# Side-chain changes in a minibinder against the pEK499-p136 HEPN domain-containing protein

Target, the pEK499-p136 HEPN domain-containing protein from Oceanospirillales: MDYENVVRDFAKRTRKNLEYIEQGKKEGNEVYEITHLINSCLGLLVLPHENYINSIPTTSLDKLKDQGWVVPQTINGTQPNDLKDLIRLLRNGVAHCNIAFTADSESKLDTLKIWNTQPRSGEKTWETELGFEELRSILFKFSDLILEHSEHDQTSDKL

Starting minibinder, 71 residues: HHHDDDDEENEEFWRKQDQADQKLMAIYARARDNAGDGVVVSEAEILSTPEAQEQLKAMVAVYKDYADRHQ

The predicted pose of the binder on its target:
């Protein structure tokens, strides 16, 4: 199985895992939600190399909202211009382990902070805070994009 | 022309990914054992510890190494 098939296979596995977590939560089971979200971020955002990330559409944030995407709130730094910027910012944050968690396990507002820094100063250039359901929603949407993109590249059809 | 061949490199990736998950689960188990009976330790609290953060870096490295090999 070549690299493109691995990326697509992981996207399919991630969708099944996200569905499993959702069902397990509804049943009141302990499902290690944060661990699965991190693995999903790694498989969907970090596993695809930079050339794939560069091919992501530059869909505006307003249009993303119309298409049902959750658009993260920028709490520090400069808001991304489009989907490609957003995905790159999320990927870079996760890939550098610039992540932090809320320690309140009793809150339904459990969140993950993700940020980027400027290499020289360490100053945060972008930061968001996401509820776990918000992050899961973004990962679902992005997995659809990966599956569509991998299928097009595999056929060499560019529409 | 050998796209149907076994991909030992892909199998190694899945093995390394599984091993990294198992190490994280061991961190959870130790944290819960250390807290004692009847004490709930949240996933977020465990993942915020230095040991878990180092394991997260190791997990990230598994994915980055694979992606870098396939540039």
């Amino acid at each position: 199985m070549d690299y493109e098939n691995v990326v697509r296979d992981f996207a399919k596995r991630t969708r099944k895992n996200l569905e499993y977590i959702e069902q397990g939560k509804k049943e009141g089971n302990e499902v290690y939600e944060i661990t699965h979200l991190i693995n999903s971020c790694l498989g969907l955002l970090v596993l695809p190399h930079e050339n794939y990330i560069n091919s992501i559409p530059t869909t505006s944030l307003d249009k993303l909202k119309d298409q049902g995407w959750v658009v993260p709130q920028t709490i520090n730094g400069t808001q991304p211009n489009d989907l490609k910027d957003l995905i790159r910012l999320l990927r870079n944050g996760v890939a550098h382990c610039n992540i932090a968690f809320t320690a309140d396990s009793e809150s339904k507002l459990d969140t993950l902070k993700i940020w980027n820094t400027q290499p020289r100063s360490g100053e945060k250039t972008w930061e968001t805070e996401l509820g776990f359901e918000e992050l899961r929603s973004i990962l679902f949407k992005f997995s659809d994009l990966i599956l569509e993109h991998s299928e097009h590249d595999q056929t060499s059809d560019k529409l | 022309h050998h796209h149907d061949d076994d991909d030992e490199e892909n199998e190694e990736f899945w093995r390394k990914q599984d091993q990294a998950d198992q190490k994280l689960m061991a961190i959870y188990a130790r944290a819960r054992d250390n807290a004692g009976d009847g004490v709930v330790v949240s996933e977020a609290e465990i993942l915020s510890t230095p040991e878990a953060q180092e394991q997260l870096k190791a997990m990230v490295a598994v994915y980055k190494d694979y992606a870098d090999r396939h540039q």

The site is largely helical. It combines a hydrophobic surface, including target Val6, Phe10, Leu42, Leu47 and strand residue Phe101, with polar groups at Glu30, Thr35 and Asn39. Binder helices 1 and 3 supply most contacts, while helix 2 meets the start of the target helix at Glu33.

All structures and binding outcomes are computational predictions, not laboratory measurements. Each variant is made from and compared with the current lead, initially the starting design.

## D21S

D21S leaves predicted binding about the same. In binder helix 1, serine hydrogen-bonds to target Asn39 just as aspartate does, suggesting that this contact needs no negative charge. The change is not kept.

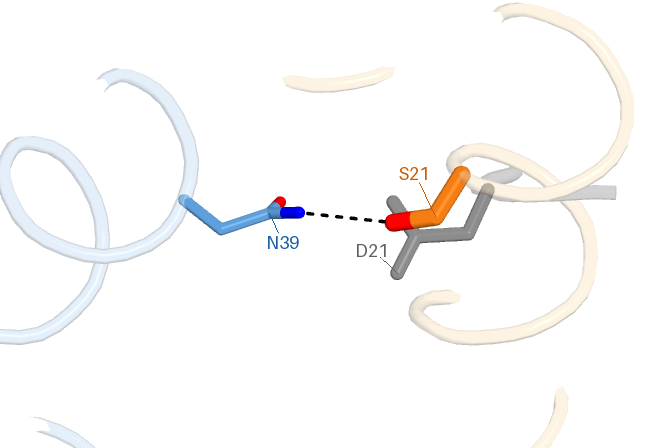
D21S beside target Asn39, with the old side chain in gray, the new one in orange and the target in blue. Only one of the repeated predictions is pictured each time, with dashes for its possible hydrogen bonds; only those that persist from model to model count as bonds in the text.

## L47E, V60S and Q71F

With L47E, V60S and Q71F, the design is a far poorer predicted binder and cannot be placed reliably. In the current lead, binder Leu47 rests against target Ile34 and Phe101, Val60 against target Leu42, Ala95 and Cys97, and Gln71 only grazes target His49. Making two hydrophobic contacts polar is a likely cause, though the effects are not separated.

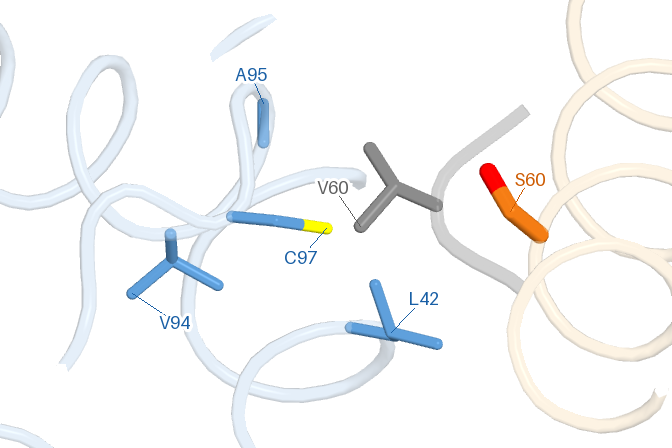
V60S with target Leu42, Val94, Ala95 and Cys97.

## D7E

D7E makes no appreciable difference to predicted binding and is set aside. Binder Asp7 hydrogen-bonds to the backbone of target Met1, whereas the longer glutamate hardly contacts that residue. The bond appears to contribute little.

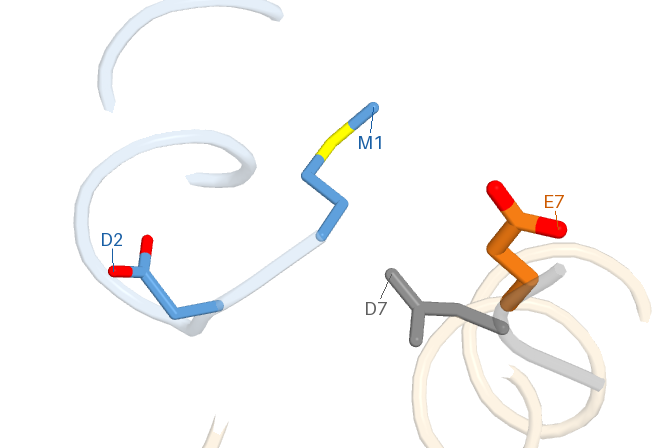
D7E near target Met1 and Asp2.

## D7V

The D7V variant is expected to bind about as well as the current lead, which stays in place. Valine loses the bond to target Met1 and finds no stable partner, again suggesting a tolerant position.

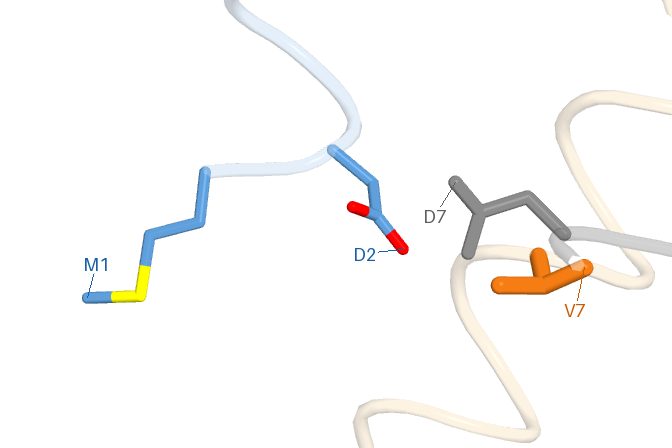
D7V near target Met1 and Asp2.

## F13P, D21A and A67E

Combining F13P, D21A and A67E gives a much poorer predicted binder, with no dependable bound structure. Beforehand, binder Phe13 contacts target Phe10 and Leu47, Asp21 bonds to target Asn39, and Ala67 sits against target Leu47. Proline may disrupt helix 1, alanine cannot keep the hydrogen bond, and glutamate would bring charge to a hydrophobic surface. Any of these could contribute.

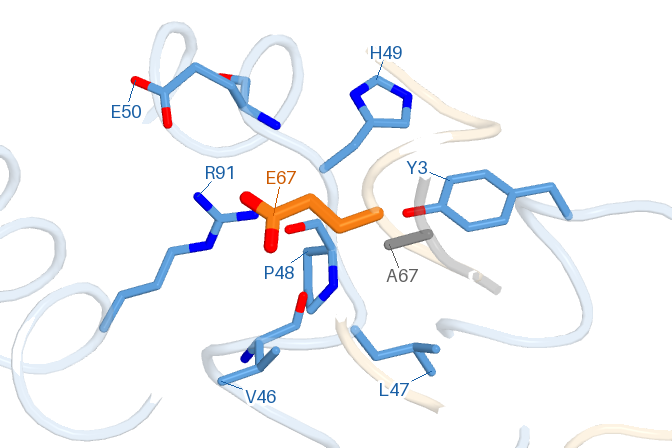
A67E superimposed on the earlier design's pose, with target residues including Tyr3, Val46, Leu47 and His49.

## H70N

H70N is expected to be a much stronger binder and becomes the current lead. Near the end of binder helix 3, asparagine lies against target Tyr3, as histidine does, so the local contact does not explain the gain.

Elsewhere, binder Ala44 gains contact with target Asp110, and Ser48 bonds to the backbone of target Phe101. Binder Phe13 trades target Phe10 for Val6, and the bonds to target Met1 disappear. The smaller residue may let the binder settle differently.

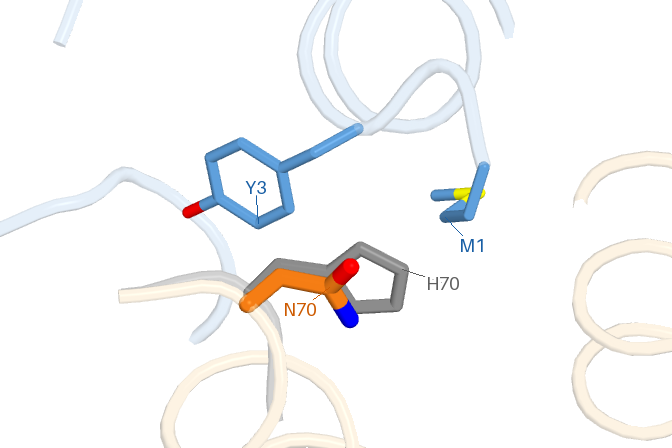
H70N with target Met1 and Tyr3.

## D7E, D21L and A44T

The variant carrying D7E, D21L and A44T is a better predicted binder, and all three changes join H70N in the current lead. Binder position 7 has no stable contact before or after. Leu21 replaces the hydrogen bond to target Asn39 with packing. In helix 2, Ala44 touches target Ala103 and Asp110, whereas Thr44 contacts target Ile34, Asp110 and Phe132 and hydrogen-bonds to Asp110. Binder Met59 also gains contact with target Leu42.

Threonine's methyl and hydroxyl groups plausibly suit this mixed patch, but no variant isolates their contribution.

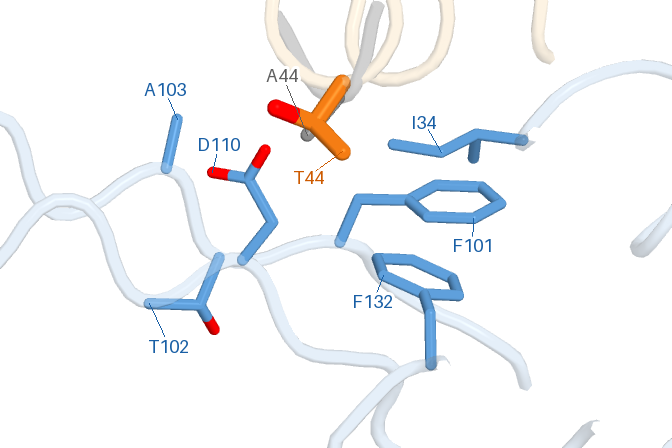
A44T among target Ile34, Phe101, Ala103, Asp110 and Phe132.

## Q17I, S48F and K64A

Together, Q17I, S48F and K64A make a far poorer predicted binder whose placement is uncertain. In the current lead, binder Gln17 touches target Phe10 and bonds to Asn39, Ser48 bonds to the target Phe101 backbone, and Lys64 only brushes target Val46 and Ala95. Neither new side chain at 17 or 48 can keep those bonds, and phenylalanine may also crowd the strand.

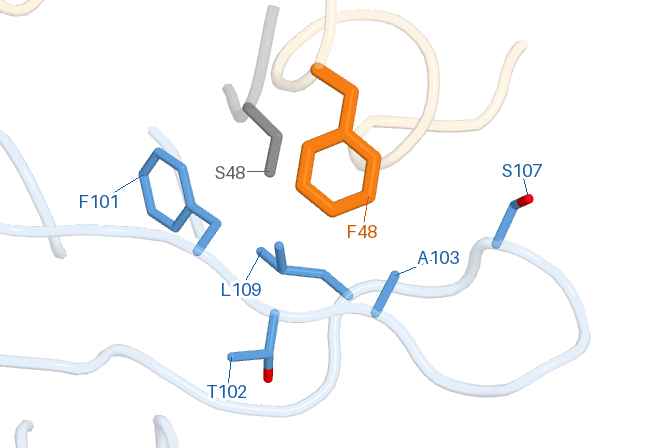
S48F with target Phe101, Thr102, Ala103, Ser107 and Leu109.

## E43F and Y63T

The E43F and Y63T variant is expected to be a much weaker binder, and no reliable complex emerges. Binder Glu43 hydrogen-bonds to the backbone of target Glu33, Ile34 and Thr35 and to the Thr35 side chain. A carboxylate suits the exposed amides at the start of a helix, which phenylalanine cannot satisfy in the same way.

Binder Tyr63 spans target Phe10, Leu42, Gly43, Val46 and Leu47 and bonds to Asn39, a reach threonine lacks. Either loss could account for the result.

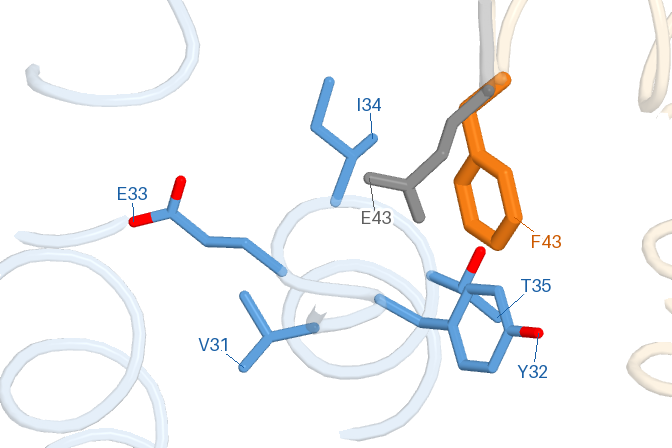
E43F superimposed on the earlier design's pose, beside target Val31 through Thr35.

## L21Y, R32Y and K57A

L21Y, R32Y and K57A yield a much poorer predicted binder with no well-defined position on the target. The changes remove binder Arg32's salt bridge to target Glu30, shorten Lys57 where it meets target Cys97, and put a bulky ring where Leu21 touches target Asn39. Their individual costs are unresolved.

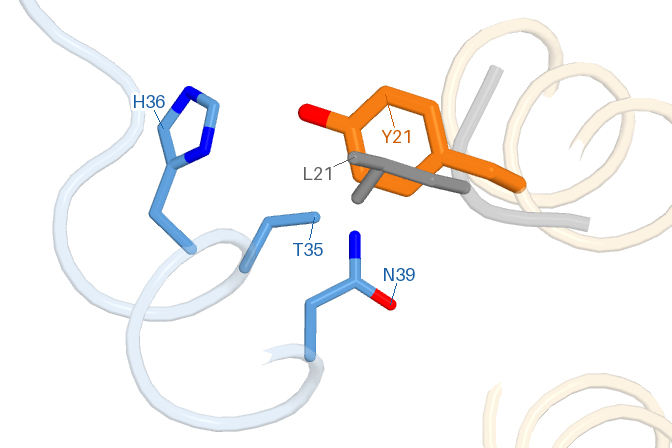
L21Y with target Thr35, His36 and Asn39.

## E45G and Y63R

With E45G and Y63R, the design is expected to be a far weaker binder, and its new contacts cannot be assigned. Binder Glu45 makes only marginal contact with target Ala103, although glycine could destabilize helix 2. Arginine at 63 would put charge into the hydrophobic patch around target Leu42, which seems the likelier problem.

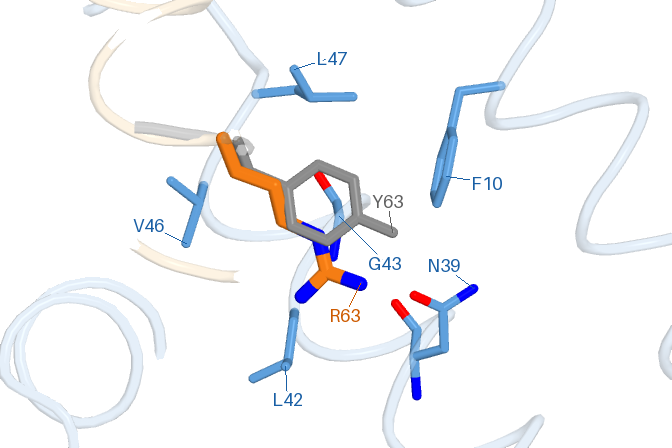
Y63R superimposed on the earlier design's pose, among target Phe10, Asn39, Leu42, Gly43, Val46 and Leu47.

## F13M

F13M is a poorer predicted binder. Methionine retains phenylalanine's contacts with target Val6 and Leu47, while binder Trp14 loses target Val6 and binder Tyr28 gains packing and a hydrogen bond with target Thr35. These contacts do not clearly explain the decline, but a rigid ring may fill the site better than a flexible chain.

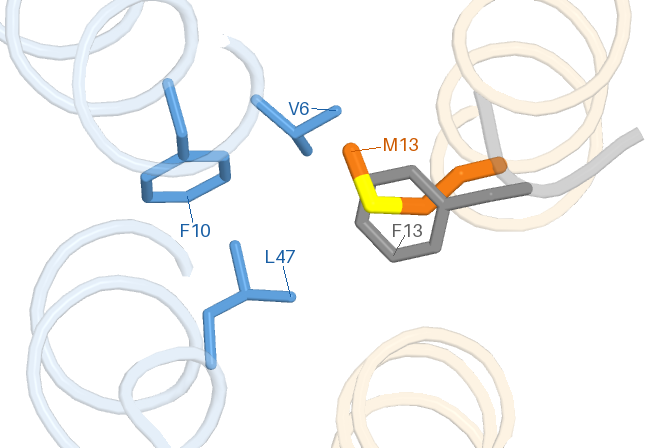
F13M with target Val6, Phe10 and Leu47.

## R32H, S48K and L56V

The combination of R32H, S48K and L56V is a far poorer predicted binder and lacks a trustworthy bound model. Histidine, shorter and mostly neutral, is unlikely to keep the salt bridge to target Glu30. Lysine may be too long to reproduce serine's bond to the target Phe101 backbone, and valine too short to preserve leucine's packing against that residue.

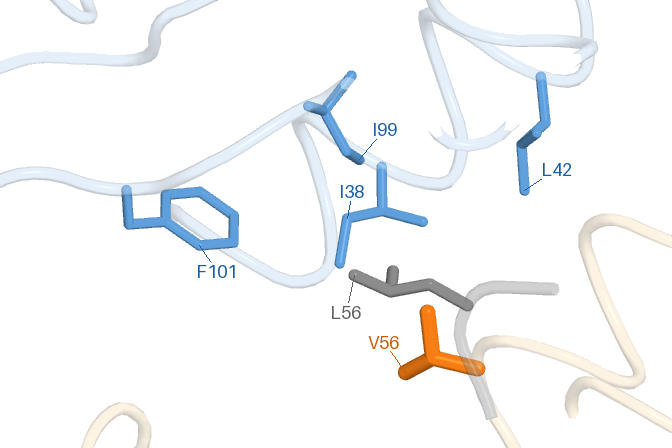
L56V with target Ile38, Leu42, Ile99 and Phe101.

## E43L and E45D

The variant with E43L and E45D is expected to be a much weaker binder, and its binding mode is unresolved. E45D is a conservative change at a position that scarcely reaches target Ala103. Suspicion therefore falls on binder Leu43, whose side chain cannot hydrogen-bond to target Glu33 through Thr35.

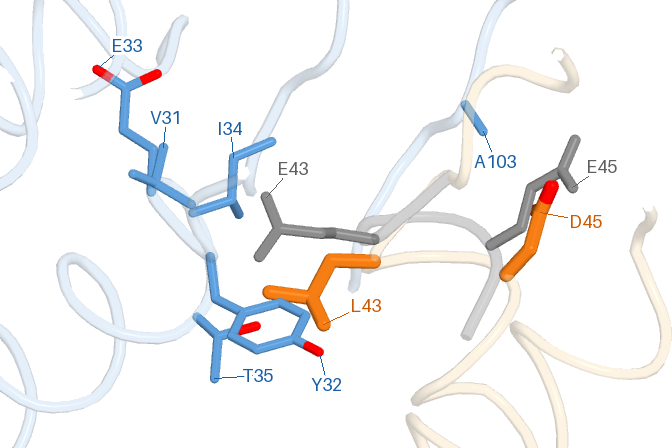
E43L and E45D superimposed on the earlier design's pose, with target Val31 through Thr35 and Ala103.

## N10A and R32K

Predicted binding is essentially unchanged by N10A and R32K, so the pair is not adopted. Binder Asn10 lies against target Val6, while alanine only skims target Asp2 and Val6. Lys32 preserves the salt bridge to target Glu30, suggesting that either positive side chain can serve.

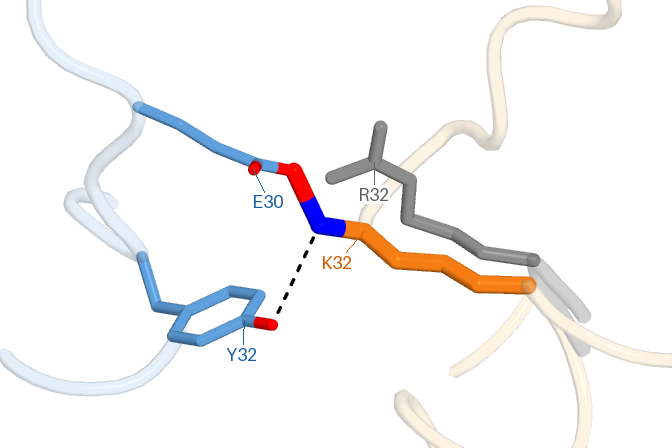
R32K with target Glu30 and Tyr32.

## F13L, Y28W and Q71R

F13L, Y28W and Q71R produce a far poorer predicted binder. Binder Leu13 keeps only faint contact with target Val6 and Leu47, Trp28 retains the contact with target Tyr32, and Arg71 remains peripheral near target His49 and Glu50.

Binder Trp14 loses target Val6 and Asp9, and Ser48 loses its bond to target Phe101, although Leu21 and Ala67 gain target His36 and His49, respectively. Looser packing around positions 13 and 14 would agree with F13M, but the other changes may contribute.

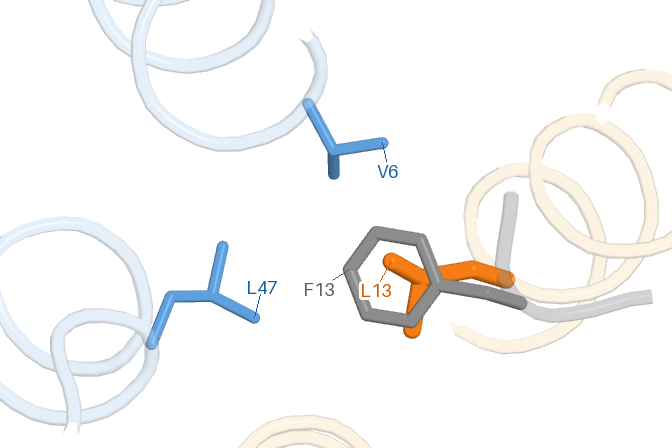
F13L with target Val6 and Leu47.

## A67G

A67G is a comparable predicted binder and is not retained. Alanine's packing against target Leu47 gives way to glancing contacts with target Tyr3, Leu47 and His49, so the methyl group appears dispensable.

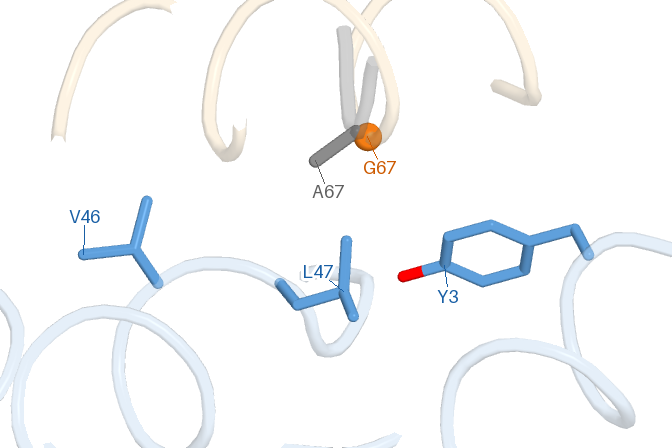
A67G with target Tyr3, Val46 and Leu47.

## N10A and A29D

With N10A and A29D, the design is expected to be a stronger binder and becomes the current lead. Binder Ala29 has no stable contact, whereas aspartate rests against target Tyr32 and hydrogen-bonds to it. Ala10 again loosens the contact with target Val6, and binder Thr44 loses target Ile34. Because N10A makes little difference alongside R32K, A29D is the likelier source of the gain, though it is not tested alone.

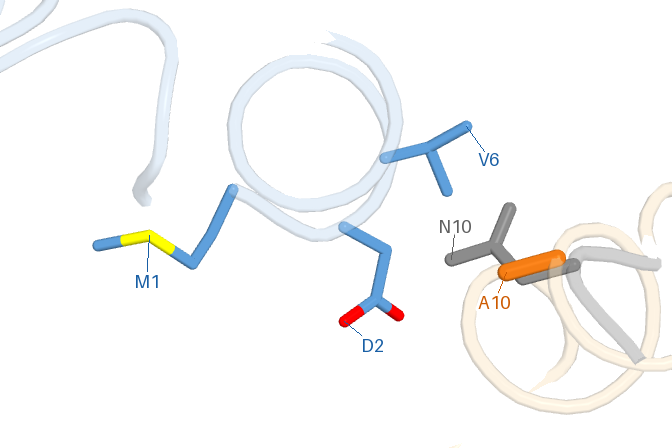
N10A with target Met1, Asp2 and Val6.

## Final design and target preferences

The best design carries D7E, N10A, D21L, A29D, A44T and H70N. It is a far better predicted binder than the starting design, with a confidently modelled interface.

Final sequence: HHHDDDEEEAEEFWRKQDQALQKLMAIYDRARDNAGDGVVVSETEILSTPEAQEQLKAMVAVYKDYADRNQ

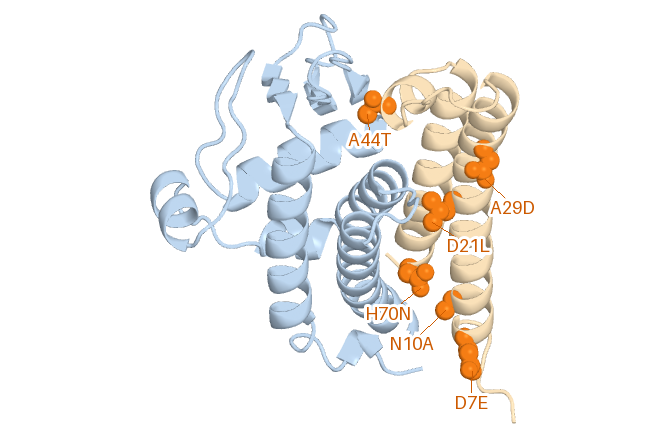
The final complex, with the target in pale blue, the binder in pale orange and side chains that differ from the start as orange spheres.

The predictions favor a hydrophobic binder face with aromatic residues at its core. Binder Phe13, Trp14 and Tyr63 cover the patch around target Val6, Phe10, Leu42 and Leu47. Binder Leu47 and Leu56 meet target Phe101, and Val60 meets target Leu42, Ala95 and Cys97.

Around this face, they favor well-placed polar groups: a carboxylate at binder 43 for the target backbone at Glu33 through Thr35, arginine or lysine at 32 for target Glu30, and glutamine at 17 for target Asn39. Binder Thr44 and Asp29, both introduced in improved combinations, add bonds to target Asp110 and Tyr32, respectively. Asparagine at 70 gives the only gain traced to a single change, while positions 7, 10 and 21 accept some variation.

The predictions disfavor methionine at binder 13. They also disfavor combinations that make Glu43 hydrophobic, replace Tyr63, make Leu47 and Val60 polar, or enlarge Ser48, although the cost of each of those changes alone remains an inference.